# Fitting a helical minibinder to a cyanobacterial pilin-like protein

A surface that mixes charged and nonpolar groups poses a double problem. A partner must cover the nonpolar patches without stripping water from charges it cannot compensate. The site considered here, on a type IV pilin-like G/H family protein from Cyanophyceae, is such a surface: a helix bearing glutamates among leucine and alanines, flanked by loops and strands.

Target sequence, possibly one domain of the protein: MLKCGPVKQSAVEENIESINLAQEAHFSEKKSFANDFNKLGIRLQKQGDDYEYSTRATSSAAFSYGISQSKGLNSYVGAVFVVPATGVKSKAAATREMTTVTILCQANAPGAMKPVEPAYQNGEVACGSNTTEIYRYSP

Starting minibinder, 69 residues: MDEYERRFRRLMRLLRRFARRYPGDSRAYRRLRRLLRRARRSGDPEYFQWRMFTVFVIFLRLIRSFRRR

Structure prediction before any mutation:
């Protein structure tokens, strides 16, 4: 049902993952997230596709949106959170004080309503109300 | 597509090399490789080209983070 043309849904999920990765790389380099998509330097599929993309940042998180421009397509929200490496059990993270965790969430209903942002609480990342997890990357 | 296939193979080799050399970032490199493989499997040359560019930009930023310190 939600797979109107296999490339459209796959493309938006991959675009948001690309923005999440770009924000992770930005944080690795600058120790902050980009407040503006243009600072990431990446290219996505054309704006005239079925989604409009944006990003916003706080001191500890970046949120990225793919807002549906079509009644039959669901909007997406992704997040990158900066978290202490000590709260993450990974040998690769043992040499770093901070690391990132990421999640991608799909709105449960189609349309252009902005999805509720994911949260990081008690060592866990989670999707917000009326959204469903597509994937996460946790240590 | 032969040109894109050569660029794909080169970029994949770079991502594998850097994942081995800098294991603290290996997860990011695996995710970038996954994006490339999915874009290649789409069968859409424009989508594949856009994804390769974006992956390359992200890769360059990861490299710059090592030079900073």
């Amino acid at each position: 049902m939600l797979k109107c043309g296999p490339v459209k849904q796959s493309a938006v999920e991959e675009n948001i993952e690309s923005i999440n990765l770009a924000q992770e790389a930005h944080f690795s380099e600058k120790k902050s997230f980009a407040n503006d998509f243009n600072k990431l330097g990446i290219r996505l599929q054309k704006q005239g596709d079925d989604y409009e993309y944006s990003t916003r940042a706080t001191s500890s998180a970046a949120f990225s949106y793919g807002i549906s421009q079509s009644k039959g397509l669901n909007s997406y929200v992704g997040a990158v959170f900066v978290v202490p490496a000590t709260g993450v059990k990974s040998k690769a993270a043992a040499t770093r004080e901070m690391t990132t965790v990421t999640i991608l969430c799909q709105a449960n209903a189609p349309g252009a309503m902005k999805p509720v942002e994911p949260a990081y609480q008690n060592g866990e990342v989670a999707c917000g109300s009326n959204t469903t997890e597509i994937y996460r990357y946790s240590p | 597509m032969d040109e894109y296939e050569r660029r794909f193979r080169r970029l994949m080799r770079l991502l594998r090399r850097f994942a081995r050399r800098y294991p603290g970032d290996s997860r990011a490199y695996r995710r970038l490789r996954r994006l490339l493989r999915r874009a290649r499997r789409s069968g859409d040359p424009e989508y594949f080209q856009w994804r390769m560019f974006t992956v390359f930009v992200i890769f360059l930023r990861l490299i710059r983070s090592f030079r900073r310190r």

Every structure and binding outcome described here comes from prediction, and none from measurement.

The binder starts with helices 2 and 3 against the target. Each trial makes one replacement in the current lead, the best design so far, and is judged against it.

## Trial 1: R to F at position 31

For R to F at position 31, the model reports greatly impaired binding. In helix 2, the binder's R31 forms salt bridges with target E17 and E24 while resting against L21 and Y137. Phenylalanine contacts target E17, S18 and L21 but offers no charge. Although binder R27 takes up the pairing with E24, a nonpolar ring is probably a poor neighbour for these carboxylates. The replacement is dropped.

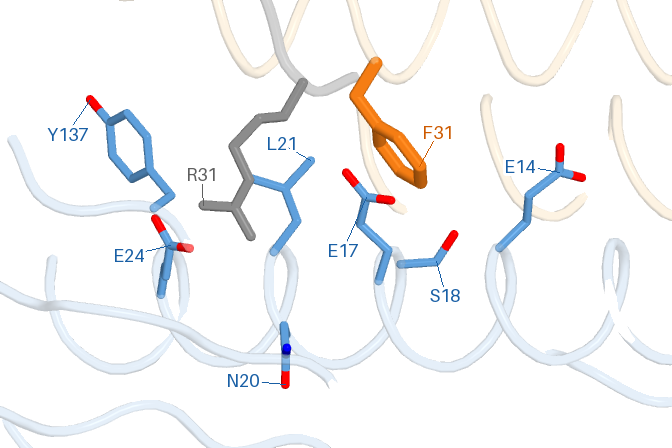
R to F at position 31, with the old side chain gray, the new one orange and target residues, including E17, L21 and E24, blue. Only one of the repeated predictions is pictured each time, with dashes for its possible hydrogen bonds; only those that persist from model to model count as bonds in the text.

## Trial 2: R to N at position 61

Introduce R to N at position 61 and the result is a steep decline in predicted binding. From helix 3, R61 lies across target A25, H26 and E29, pairs with the E29 carboxylate and hydrogen-bonds to the K39 backbone. The variant cannot be placed reliably, so its contacts are unknown. Short, neutral asparagine presumably lacks the reach and charge for this role. R61 stays.

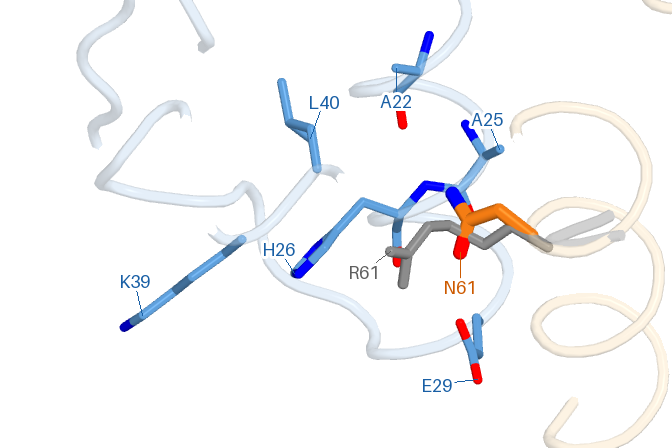
R to N at position 61, with the variant overlaid on the earlier design's pose near target A25, H26, E29 and K39.

## Trial 3: L to V at position 35

L to V at position 35 is expected to leave the binder less able to bind. Leucine in helix 2 sits against target E14 and E17, whereas valine only grazes E17 and L21. Binder L32 also loses target L21, and binder R38 loses its salt bridge to E14. The shorter side chain seems to loosen this stretch of the interface, and leucine is retained.

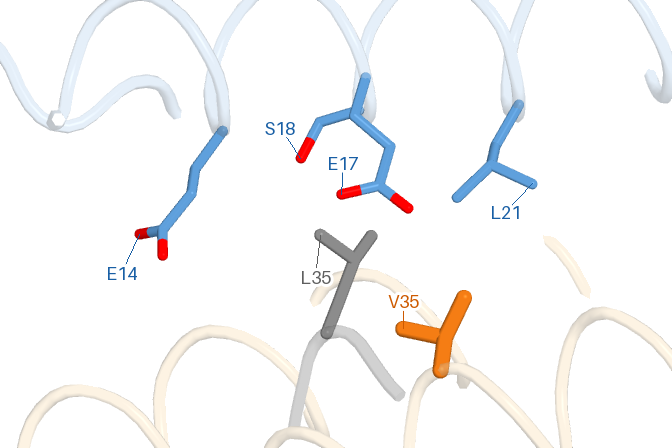
L to V at position 35, beside target E14, E17, S18 and L21.

## Trial 4: L to K at position 62

With L to K at position 62, modelled binding holds about steady. Either side chain reaches target A25 from helix 3, although binder S65 loses its hydrogen bond to target S28 in the variant. Lysine's hydrocarbon stem can plausibly stand in for leucine. The current lead is unchanged.

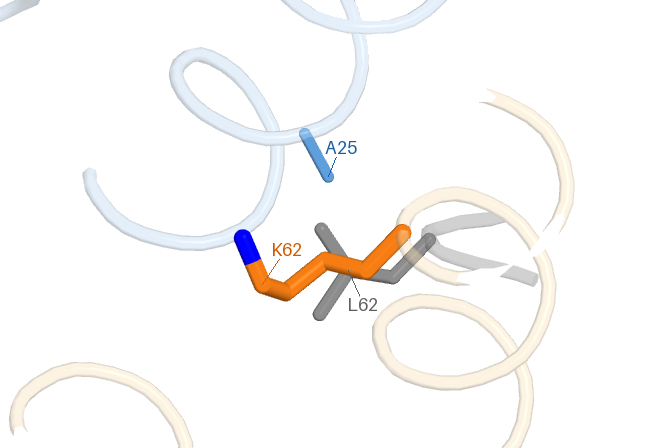
L to K at position 62, beside target A25.

## Trial 5: D to Y at position 25

Consider D to Y at position 25, which is predicted to help binding. The aspartate in helix 2 forms a salt bridge with target R96, while tyrosine finds no lasting partner. Binder I58 also loses contact with target I42. These changes do not explain the gain. The variant becomes the current lead, carrying Y25 forward.

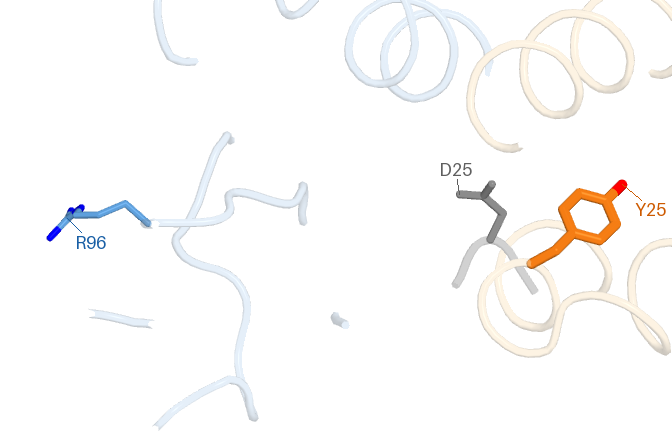
D to Y at position 25, with target R96.

## Trial 6: R to H at position 64

For R to H at position 64, the model reports essentially unaltered binding. R64, late in helix 3, forms a salt bridge with target E29, which histidine merely brushes. Binder F53 also slips from target R43. The lost ion pair may be dispensable because binder R61 already engages E29. The current lead keeps R64.

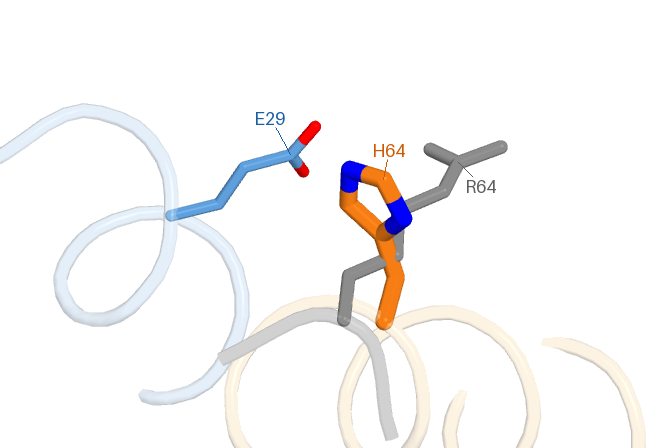
R to H at position 64, beside target E29.

## Trial 7: S to K at position 65

Introduce S to K at position 65 and there is no clear shift in predicted binding. Near the end of helix 3, serine contacts target S28 and E29, while lysine retains only S28. Binder R61 gains a hydrogen bond to target H26, and binder F53 loses target R43. These small changes may offset one another, and the replacement is not adopted.

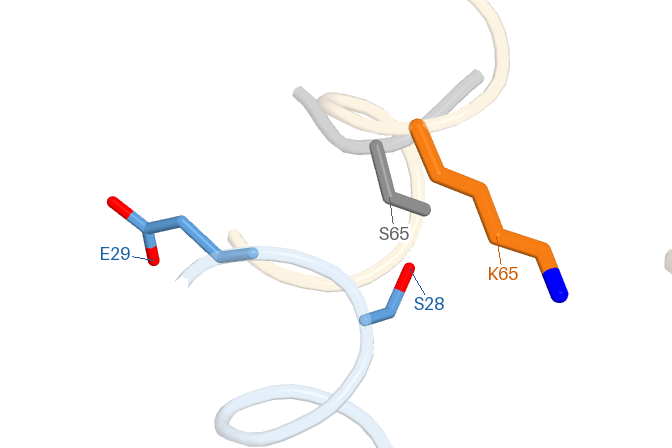
S to K at position 65, beside target S28 and E29.

## Trial 8: R to S at position 31

R to S at position 31 is expected to leave the binder far less able to bind. In the current lead, R31 bridges target E17 and E24, lies against L21 and Y137, and hydrogen-bonds to T102. Serine only skims Y137, and a new salt bridge from binder R38 to target E17 does not make up the loss. Since a large aromatic and a small polar residue both fare badly, the position appears to need length combined with positive charge. R31 stays.

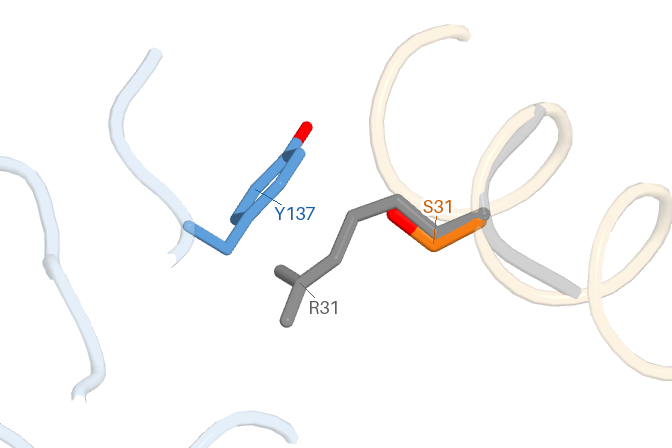
R to S at position 31, with the old binder overlaid on the new pose near target Y137.

## Trial 9: R to E at position 17

With R to E at position 17, computed binding stays about level. This binder position lies in helix 1, and neither residue makes sustained contact with the target. That separation probably explains why even a charge reversal is tolerated. The current lead stands.

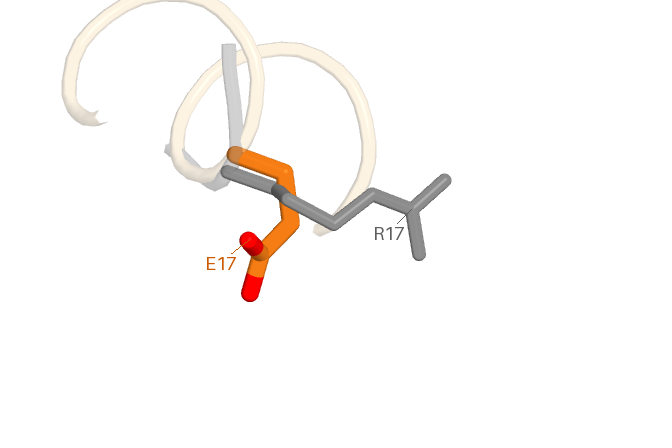
R to E at position 17, with no target residue near enough to be drawn.

## Trial 10: Y to Q at position 47

Consider Y to Q at position 47, which makes little difference to predicted binding. The helix 3 tyrosine touches target A11 and Q45, and glutamine keeps the Q45 contact. Nearby, binder R51 exchanges its hydrogen bonds to target N15 and S18 for a salt bridge with E14. This polar network seems able to rearrange at little cost. Y47 is retained.

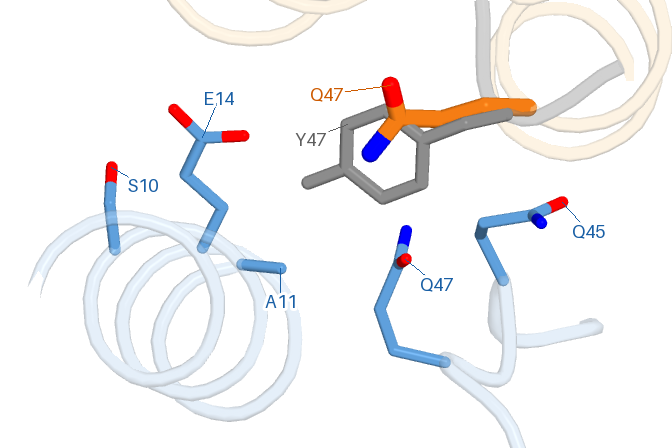
Y to Q at binder position 47, among target residues including A11, E14 and Q45.

## Trial 11: R to F at position 27

For R to F at position 27, the model reports impaired binding. In the current lead, R27 of helix 2 pairs with target E24 and hydrogen-bonds to the backbones of T100 and S138. Phenylalanine instead leans on target S138 and P139. The lost polar contacts may outweigh this packing, even though binder R34 and R51 gain salt bridges to target E17 and E14, respectively. The replacement is dropped.

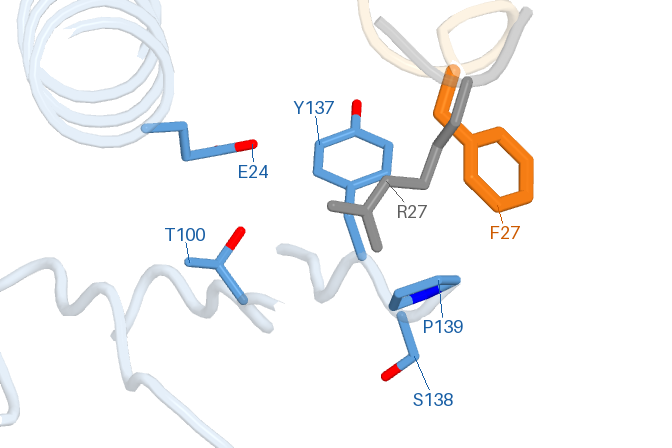
R to F at position 27, with target E24, T100, Y137, S138 and P139.

## Trial 12: E to D at position 46

Introduce E to D at position 46 and modelled binding shows no real shift. Both acids sit at the fringe of the interface in helix 3, in glancing contact with target Q45. Shortening the side chain preserves its charge and apparently disturbs little. The current lead keeps E46.

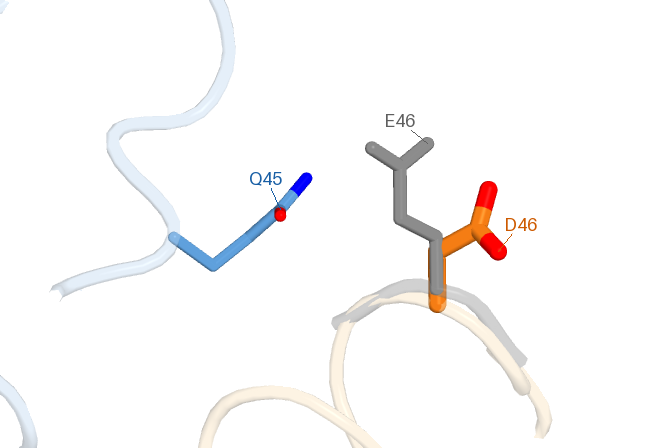
E to D at position 46, beside target Q45.

## Trial 13: L to F at position 62

L to F at position 62 is expected to leave the binder better able to bind. Leucine contacts only target A25, whereas phenylalanine spreads over E24, A25 and S28. Binder S65 also gains a hydrogen bond to the S28 backbone. Alanine's small side chain likely leaves room for a broad ring against the target helix. This reading also fits lysine, which covers no more than leucine and brings no gain. The variant becomes the current lead, with F62 joining Y25.

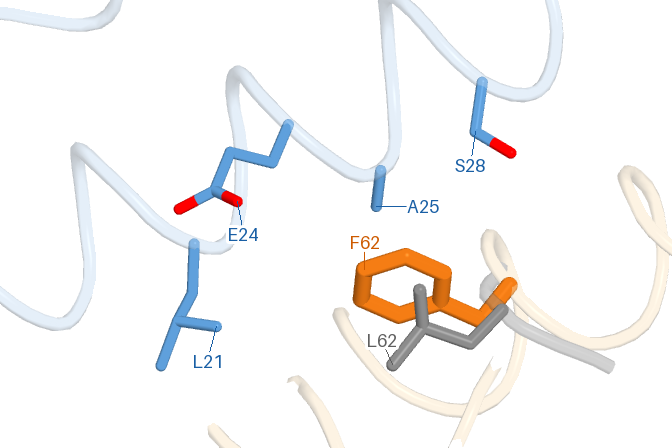
L to F at position 62, with target L21, E24, A25 and S28.

## Trial 14: S to T at position 42

With S to T at position 42, binding holds about steady in the model. Neither residue at this helix 2 position engages the target persistently, so the added methyl group probably has nothing there to cover. Binder S65 loses its hydrogen bond to the target S28 backbone without evident cost. The replacement is not kept.

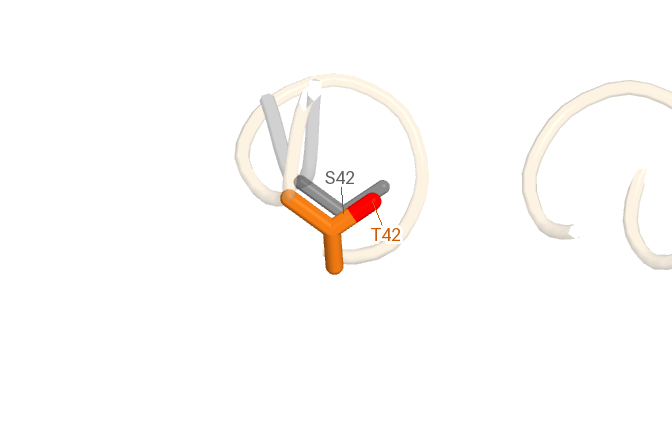
S to T at position 42, with no target residue close enough to be shown.

## Trial 15: R to V at position 27

Consider R to V at position 27, which leaves predicted binding much the same. In the current lead, R27 only grazes target Y137, S138 and P139, and valine settles against Y137. The bond from binder S65 to the target S28 backbone again disappears. Unlike in the phenylalanine trial at this position, the arginine has no salt bridge to give up, which may explain the milder outcome. Both the side chain and the background differ, however, so the cause is uncertain. R27 stays.

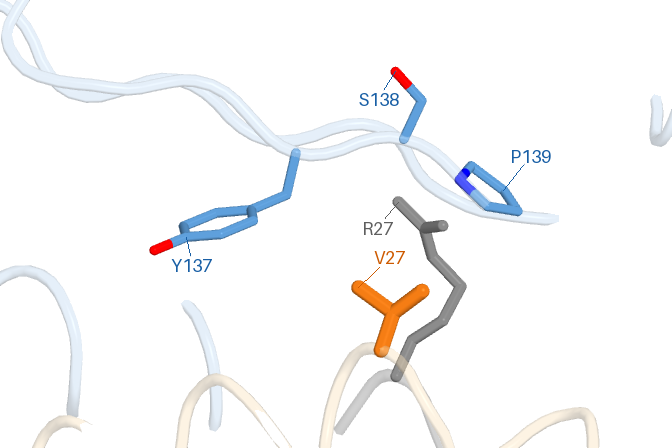
R to V at position 27, beside target Y137, S138 and P139.

## Trial 16: S to A at position 65

For S to A at position 65, the model reports practically unaltered binding. Serine hydrogen-bonds to the side chain and backbone of target S28. Alanine gives up those bonds but remains against S28 and E29. Elsewhere, binder R38 gains a hydrogen bond to target S10, and binder R61 loses its bond to the K39 backbone. Together with the lysine result, this suggests that the hydroxyl adds little, perhaps because water competes for its partners. The current lead stands.

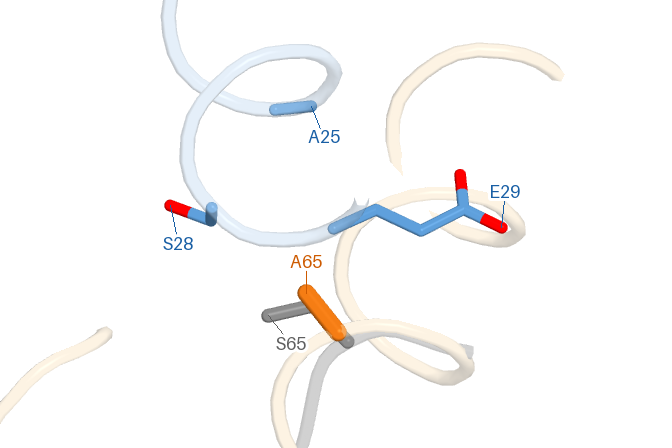
S to A at position 65, with target A25, S28 and E29.

## The resulting design

The best design overall combines D to Y at position 25 with L to F at position 62. It is predicted to bind far better than the starting design, and its interface is modelled with confidence.

Final sequence: MDEYERRFRRLMRLLRRFARRYPGYSRAYRRLRRLLRRARRSGDPEYFQWRMFTVFVIFLRFIRSFRRR

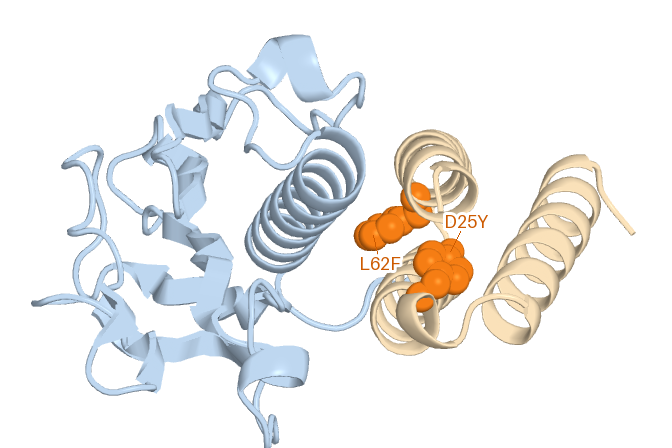
The whole final complex, with the target pale blue, the binder pale orange and the changed side chains Y25 and F62 as orange spheres.

## What this target asks of a binder

The predictions favor long, positively charged side chains at binder positions 31 and 61. Arginine at each pairs with target glutamates while lying over nonpolar surface: R31 serves E17, E24 and L21, and R61 serves E29 and A25. The predictions also favor leucine over valine at position 35, a broad phenylalanine ring at 62, and tyrosine over aspartate at 25, the last for no reason visible in the contacts.

Binder W50, F53, T54 and V57 line the target loop from I42 to Q45, while binder L32 and I58 cover target L21. Their side-chain preferences are untested, as are those of binder R38 and R51 near target E14.

Binder positions 17, 42, 46, 47, 64 and 65 tolerate the replacements tried without benefiting, and position 27 accepts valine in a design where its arginine is scarcely engaged. The changes to avoid, on these predictions, are giving up R31 or R61, shortening L35, and putting phenylalanine at 27 where arginine is making polar contacts with the target.